User: What is the target, and where does the binder sit on it?

Model: It is an Alba-like DNA/RNA-binding protein from Aphidomorpha, possibly a single domain of it. The binder, a nanobody, lies across beta strands that mix hydrophobic and polar side chains.

User: The target sequence is: MSSLAASSETALVKEVFVSLKTPLKCHISRAVKHLELDNSILILNGLGKAIKNTIEIALQLQEKFQDTIIFDIQTSTAEIKDILEPLNEDDDYEGRTRSLSSIHIKISK

The starting nanobody is: QVQLQESGGGLVQPGGSLRLSCAASGTDSIVFYDGWYRQAPGKERELVASITSVGIIKYAESVEGRFTISRDNVKNTLYLQMNSLKPEDTAMYYCRDNKNDSWGQGTQVTVSS

This is the structural model for those sequences.
């Protein structure tokens, strides 16, 4: 059971934005190295298509570290206004609003 | 395609206050601000205050208790409230977008009597 009072002022915080261009194994290896440090906190951020890999990383970390780590998961949705090239050359450029889901996984010891 | 713009800097007397703002613009305004940094002449850029996607905040020892970082997710704006300003706080202040590894142009803060 974690509490706000258990937060460490000297915690080593590393924040990662999971990239689909980076092999999953590389993300996991770097995460493991960080989590082996005392008083470490790792934050994994997955946006849109990267959410699946972000969850997969967390699950593999859970398997390796078992009950020595604690997960705190937050999700959010942002509205993104894009200026997109029109489907037809005759149409005007217009902004489109779309939703982007994200997951934010805090991992602590 | 993201551009960061800091504002709110200026000349202030010791003990005064300023509030810095950083906003994103461009064709894709997805940003994850990680904090505020500053650079005094002849010195390296240093972290002033950081904030993570989950709200973990850290301050440089020299500003703790005087500065407050905050973020408005609706306006997608990062703030730095600077109170009890000292001459050693004089520097160019920058915000950073951790996702795109990009910086703003900076806003000058000068604390002088």

Model: Numbering runs sequentially along each chain, without an antibody scheme. All structures and binding outcomes here are computer predictions, not measurements.

User: The first step changes Ile30 to Pro in CDR1 and Ile56 to Leu in CDR2. They start against the target's Ile80 and Leu100, and its Ile41, respectively. What happens?

Model: Predicted affinity is about the same, so the starting design remains the running best. Pro30 keeps its partners and adds the target's Leu47 and Ala78, while Leu56 still meets Ile41. Both edits preserve nonpolar contact, which may explain the tie.

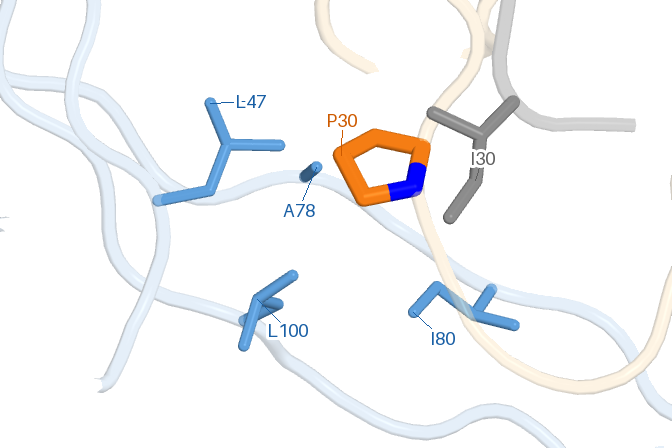
Ile30 to Pro, with the old side chain gray, the new one orange, and the target's Leu47, Ala78, Ile80 and Leu100 blue. Throughout, dashed lines are the polar contacts of just the one model drawn; the text follows the consensus of the predictions, so the two can differ.

User: What about Tyr33 to Leu and Asp34 to Asn, CDR1 residues with no lasting target contact?

Model: The pair is predicted to bind better and is carried forward. Neither new residue engages the target, and the binder's Phe32 loses its contact with the target's Leu47, so the contacts don't explain the gain.

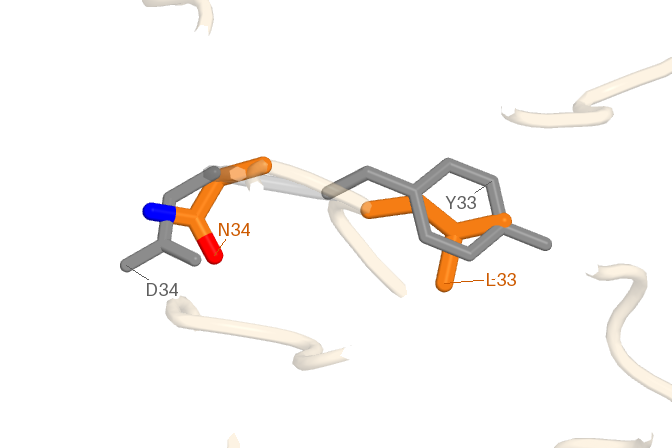
Tyr33 to Leu and Asp34 to Asn, with no target residue near enough to draw.

User: Next come Thr52 to His and Ile56 to Leu in CDR2, with Lys99 to Arg in CDR3. On the target, Thr52 touches Glu15 and Ile43, Ile56 touches Val13 and Ile41, and Lys99 touches Phe17 and Leu47.

Model: Predicted affinity is far lower, and no reliable binding arrangement emerges. Leu56 was tolerated earlier, so the bulkier His52 or Arg99 seems a likelier cause.

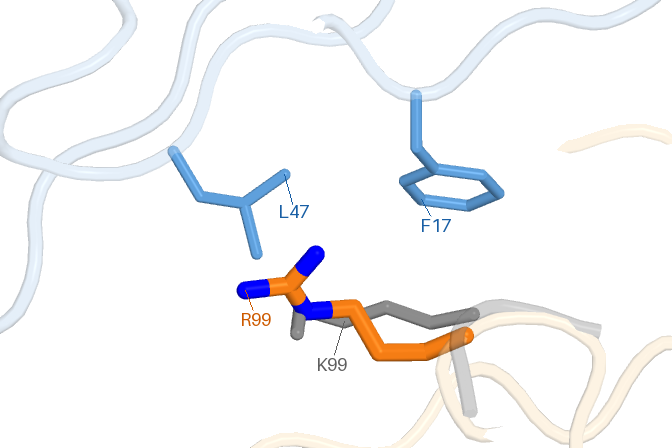
Lys99 to Arg, overlaid on the earlier pose beside the target's Phe17 and Leu47.

User: In CDR3, what about Asn98 to Ala, Lys99 to Leu and Asn100 to Glu? Asn98 hydrogen-bonds to the target's Glu15 and touches Phe17, Lys99 lies against Phe17 and Leu47, and Asn100 has no steady partner.

Model: These edits are predicted to stabilize the complex, and all join the running best. Ala98 gives up the hydrogen bond but stays on Phe17, Leu99 keeps both contacts, and Glu100 remains unengaged. Elsewhere, the binder's Asp28 gains a salt bridge to the target's Arg98 and its Ser29 a backbone hydrogen bond to Asp82, while its Val54 leaves Gln74. Nonpolar side chains plausibly suit the surface around Phe17, though no edit can be credited alone.

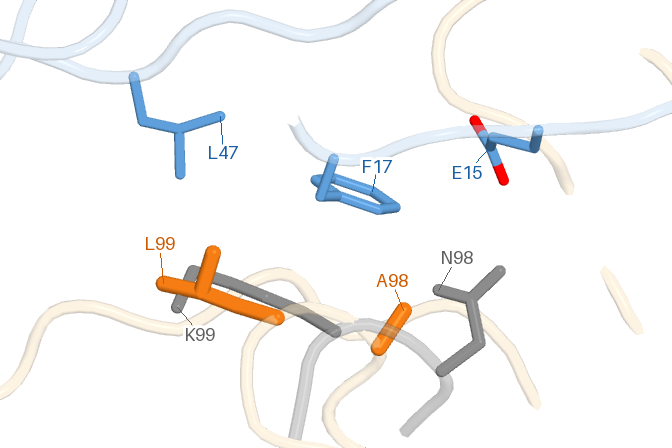
Lys99 to Leu and Asn98 to Ala, near the target's Glu15, Phe17 and Leu47.

User: And Asp101 to Gly, at a CDR3 position without steady target contact?

Model: Predicted affinity is higher, so Gly101 is kept. It makes no lasting contact either. Removing a charge or freeing the loop's backbone might help indirectly.

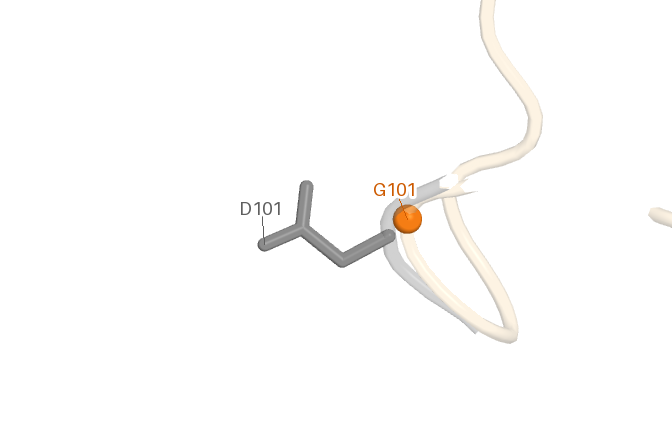
Asp101 to Gly, with no target residue close enough to show.

User: Now Gly26 to Ser, Thr52 to Glu and Ala98 to Gly. Gly26, in CDR1, shares a backbone hydrogen bond with the target's Ile83, Thr52 meets Glu15 and Ile43, and Ala98 meets Phe17.

Model: This variant is predicted to bind much worse and cannot be placed with confidence. Glu52 could repel the target's Glu15, and Gly98 removes a methyl group beside Phe17, but their effects can't be separated.

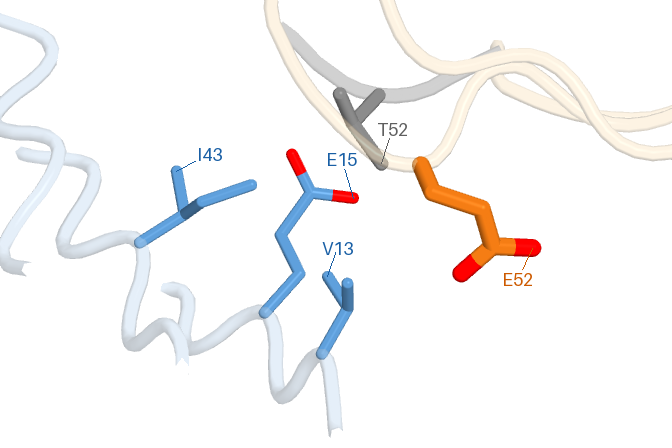
Thr52 to Glu, overlaid on the earlier pose near the target's Val13, Glu15 and Ile43.

User: How about Gly26 to Pro and Phe32 to Leu? Gly26 bonds to the target's Ile83, and Phe32 rests on its Phe17.

Model: They are predicted to destabilize the complex greatly. Leu32 still reaches Phe17, but the binder shifts and Pro26 disengages. The Asp28 salt bridge goes, as do hydrogen bonds from the binder's Ser29 to the target's Lys81 and Asp82. Proline lacks a backbone NH and leucine an aromatic ring, and either could matter.

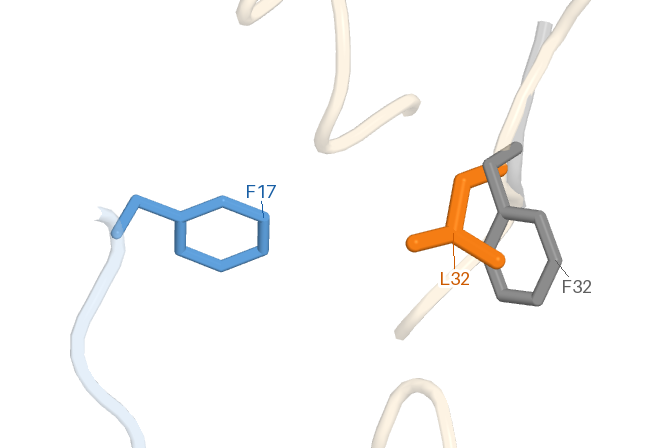
Phe32 to Leu beside the target's Phe17, with the old binder laid onto the new pose.

User: Consider Ile30 to Trp, Phe32 to Ile and Thr52 to Lys. Ile30 now nestles against the target's Ile80, Arg98 and Leu100, Phe32 against Phe17, and Thr52 against Glu15 and Ile43.

Model: Predicted affinity falls a long way, leaving no trustworthy pose. Trp30 or Lys52 may be too large, and Ile32 may cover Phe17 poorly.

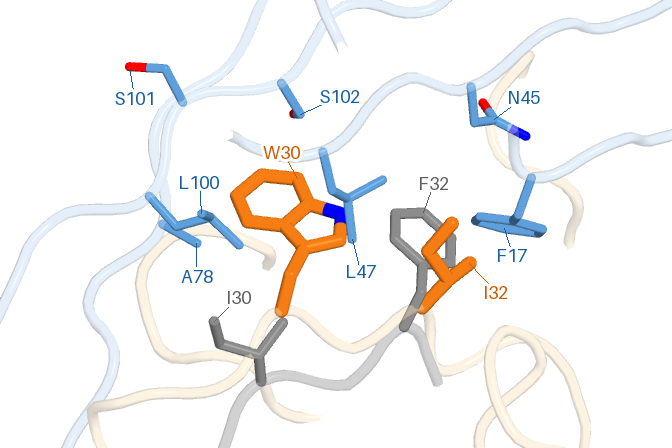
Ile30 to Trp and Phe32 to Ile, overlaid on the earlier pose near the target's Phe17, Leu47, Ala78 and Leu100.

User: What of Ser53 to Gln and Val54 to Asp in CDR2? Ser53 hydrogen-bonds to the target's Glu15 and Asn45 and touches His104, while Val54 lies against Ile43 and Lys106.

Model: The pair is predicted to bind far worse, and its placement is uncertain. Glutamine may be too long for serine's close hydrogen bonds, and aspartate puts a charge against hydrophobic Ile43.

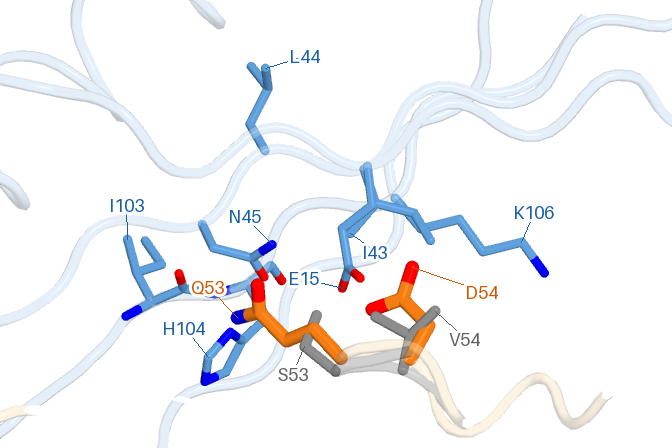
Ser53 to Gln and Val54 to Asp, overlaid on the earlier pose near the target's Glu15, Ile43, Asn45, His104 and Lys106.

User: Then Thr27 to Arg with Phe32 to Leu? Thr27, in CDR1, only grazes the target's Asp82 and Ile83, and Phe32 sits on Phe17.

Model: Predicted affinity is much lower. Arg27 brushes the target's Lys81 and Ile83 and Leu32 stays on Phe17, but the pose moves and the binder's Gly26 and Ser29 lose hydrogen bonds. Leu32 has now appeared in both shifted poses, making it a suspect.

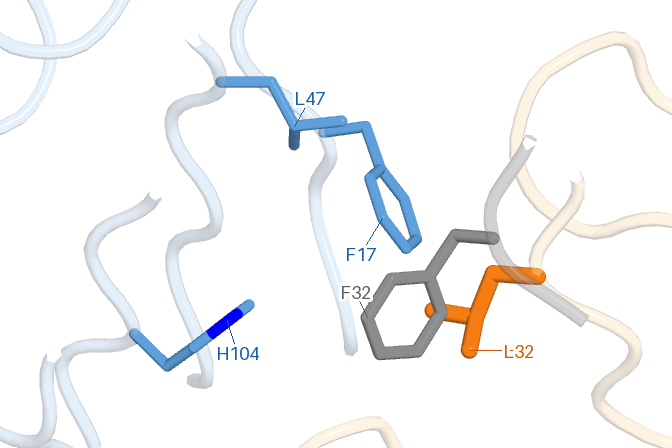
Phe32 to Leu, with the target's Phe17, Leu47 and His104.

User: Take Gly26 to Ala, Asp28 to Phe and Thr52 to Tyr. Gly26 bonds to the target's Ile83, Asp28 pairs with Arg98 while close to like-charged Asp82, and Thr52 touches Glu15 and Ile43.

Model: A large destabilization is predicted. The binder shifts, Phe28 leans on Asp82, Tyr52 adds Val13, and Ile56 reaches the target's Lys106. However, Ala26 disengages, the salt bridge is gone and Ser29 loses its hydrogen bonds. The extra packing apparently cannot replace those polar links.

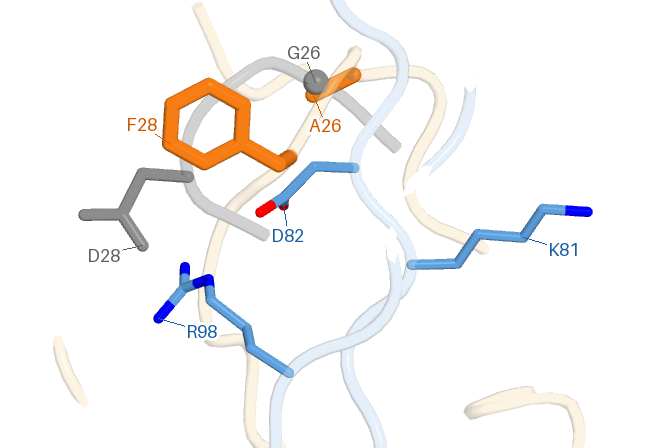
Asp28 to Phe and Gly26 to Ala, near the target's Lys81, Asp82 and Arg98.

User: What does Phe32 to Leu do alone, at that contact with the target's Phe17?

Model: It is predicted to bind much worse. Leu32 still touches Phe17, yet the binder loses the Gly26 backbone bond, the Asp28 salt bridge and Ser29's bond to the target's Lys81. The phenyl ring probably helps hold the rest of CDR1 in position, and this edit could account for both earlier setbacks that included it.

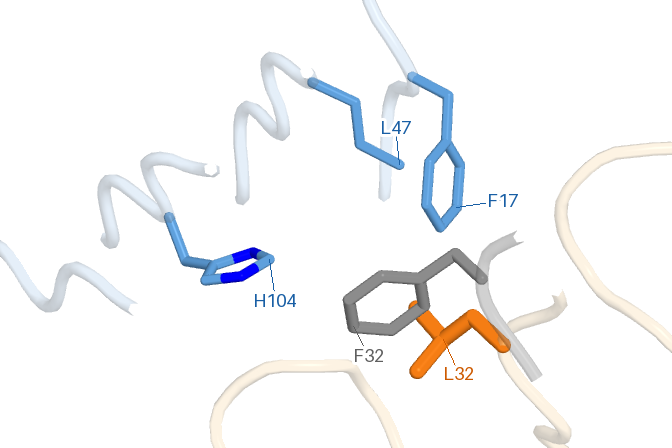
Phe32 to Leu, beside the target's Phe17, Leu47 and His104.

User: And Gly26 to Arg with Asp28 to Asn, replacing the residues linked to the target's Ile83 and Arg98?

Model: Predicted affinity is lower. Both new residues merely skim Ile83, and the binder's Ser29 loses its bonds to the target's Lys81 and Asp82. Asparagine removes the repulsion from Asp82 but also the salt bridge, and Arg26 may reshape the loop.

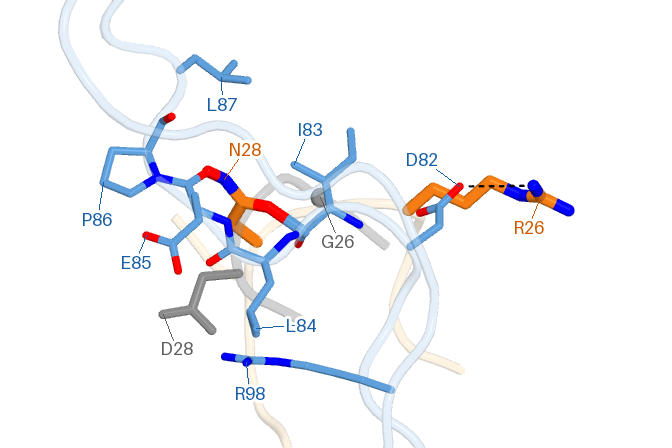
Asp28 to Asn and Gly26 to Arg, near the target's Asp82, Ile83 and Arg98.

User: What about Ile30 to Lys, where isoleucine meets the target's Ile80, Arg98 and Leu100?

Model: This edit is predicted to destabilize the complex severely. Lys30 touches Leu47 and Leu100 but leaves Ile80 and Arg98, and the binder's Ser29 loses its bond to the target's Lys81. A positive charge likely fits badly in a hydrophobic patch bordered by arginine, whereas nonpolar proline was tolerated in the starting design.

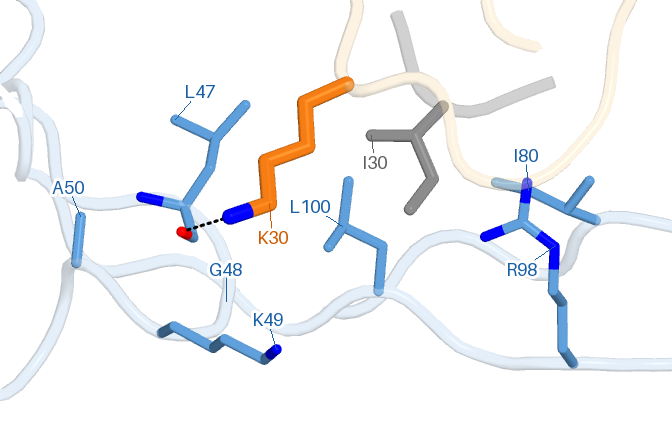
Ile30 to Lys, among the target's Leu47, Ile80, Arg98 and Leu100.

User: How does Phe32 to His fare against the target's Phe17?

Model: Predicted affinity is far lower. His32 keeps that contact, but the binder's Gly26 and Ser29 lose hydrogen bonds to the target's Ile83 and Asp82. Together with leucine, this suggests that neither hydrophobicity nor a small polar ring is enough.

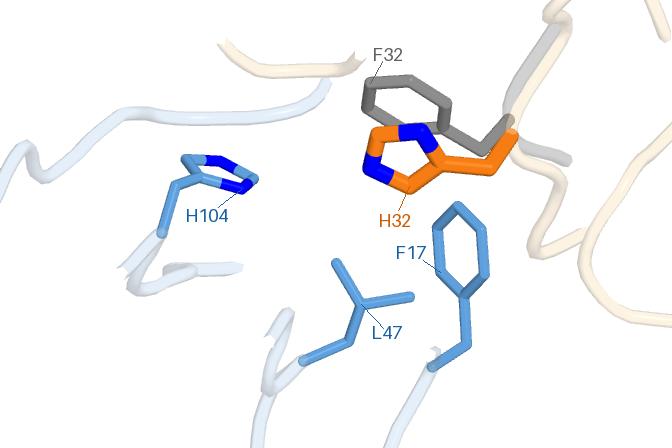
Phe32 to His, with the target's Phe17, Leu47 and His104.

User: Now Gly26 to Arg and Ala98 to Val, which replace contacts with the target's Ile83 and Phe17.

Model: The variant is predicted to bind much worse. Val98 stays on Phe17, but Arg26 has no steady partner, and the Asp28 salt bridge and Ser29 hydrogen bonds are lost. Arg26 may disturb CDR1 and valine may crowd Phe17, though neither is isolated.

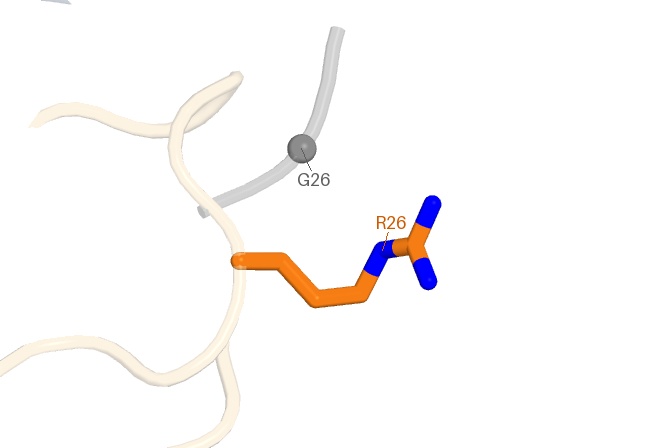
Gly26 to Arg, with no target residue within drawing range.

User: What of Ile30 to Met, Thr52 to His and Ser53 to Lys? On the target, Ile30 meets Ile80, Arg98 and Leu100, Thr52 meets Glu15 and Ile43, and Ser53 meets Glu15, Asn45 and His104.

Model: Predicted affinity drops steeply, with no dependable pose. Lysine could in principle pair with Glu15, but there may be too little room for larger side chains at this part of CDR2.

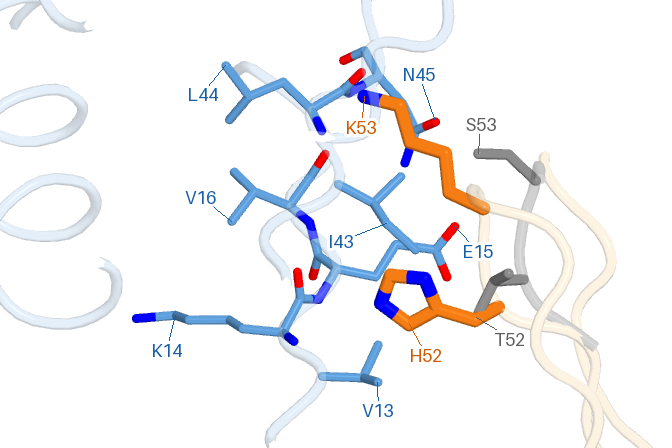
Ser53 to Lys and Thr52 to His, overlaid on the earlier pose near the target's Val13, Glu15, Ile43 and Asn45.

User: And Val54 to Ser, where valine rests on the target's Ile43 and Lys106?

Model: It is predicted to bind far worse, and the binder finds no convincing position. As with the variant carrying Asp54, a polar side chain presumably gives up useful hydrophobic contact with Ile43.

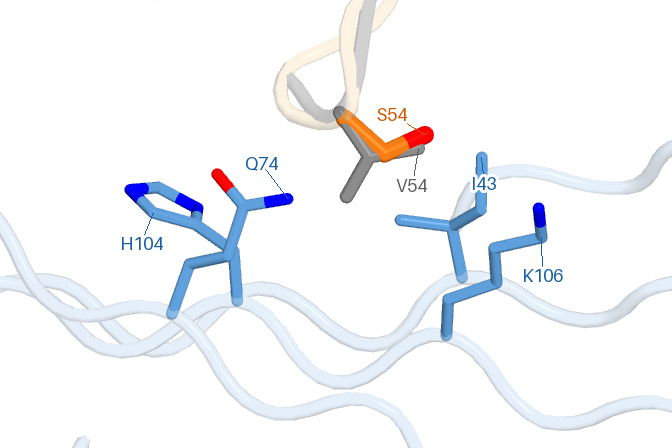
Val54 to Ser, overlaid on the earlier pose near the target's Ile43, Gln74, His104 and Lys106.

User: Which design is best overall?

Model: The one combining Tyr33 to Leu, Asp34 to Asn, Asn98 to Ala, Lys99 to Leu, Asn100 to Glu and Asp101 to Gly. It is predicted to bind far better than the start, with a confidently modelled interface.

Its sequence is: QVQLQESGGGLVQPGGSLRLSCAASGTDSIVFLNGWYRQAPGKERELVASITSVGIIKYAESVEGRFTISRDNVKNTLYLQMNSLKPEDTAMYYCRDALEGSWGQGTQVTVSS

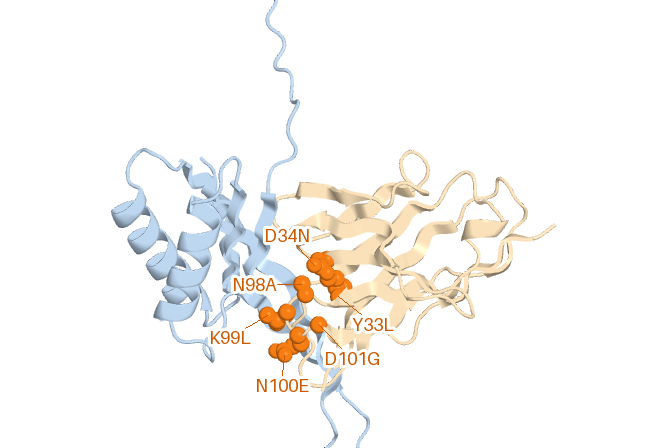
The whole final complex, with the target pale blue, the binder pale orange and side chains that differ from the start as orange spheres.

User: So what does this target want from a binder?

Model: The predictions favor hydrophobic contacts framed by well-placed hydrogen bonds. The target's Phe17 is covered by the binder's Phe32, Ala98 and Leu99. Binder position 30 suits a compact nonpolar side chain against the target's Ile80 and Leu100. In CDR2, small Thr52 and Ser53 fit beside the target's Glu15, with Ser53 also bonding to Asn45, while Val54 covers Ile43 and Ile56 meets Val13.

Along the target's stretch from Glu79 to Ile83, the binder's Gly26, Ser29 and framework Val74 supply hydrogen bonds, and its Asp28 pairs with the target's Arg98 nearby. Away from direct contact, the predictions favor the binder's Gly101, and Leu33 with Asn34.

The clearest things to avoid, each tried alone, are lysine at binder position 30, leucine or histidine at 32, and serine at 54. Replacing the binder's Gly26 or Asp28, or enlarging Thr52 or Ser53, also looks unfavorable, though those edits only appear in combinations.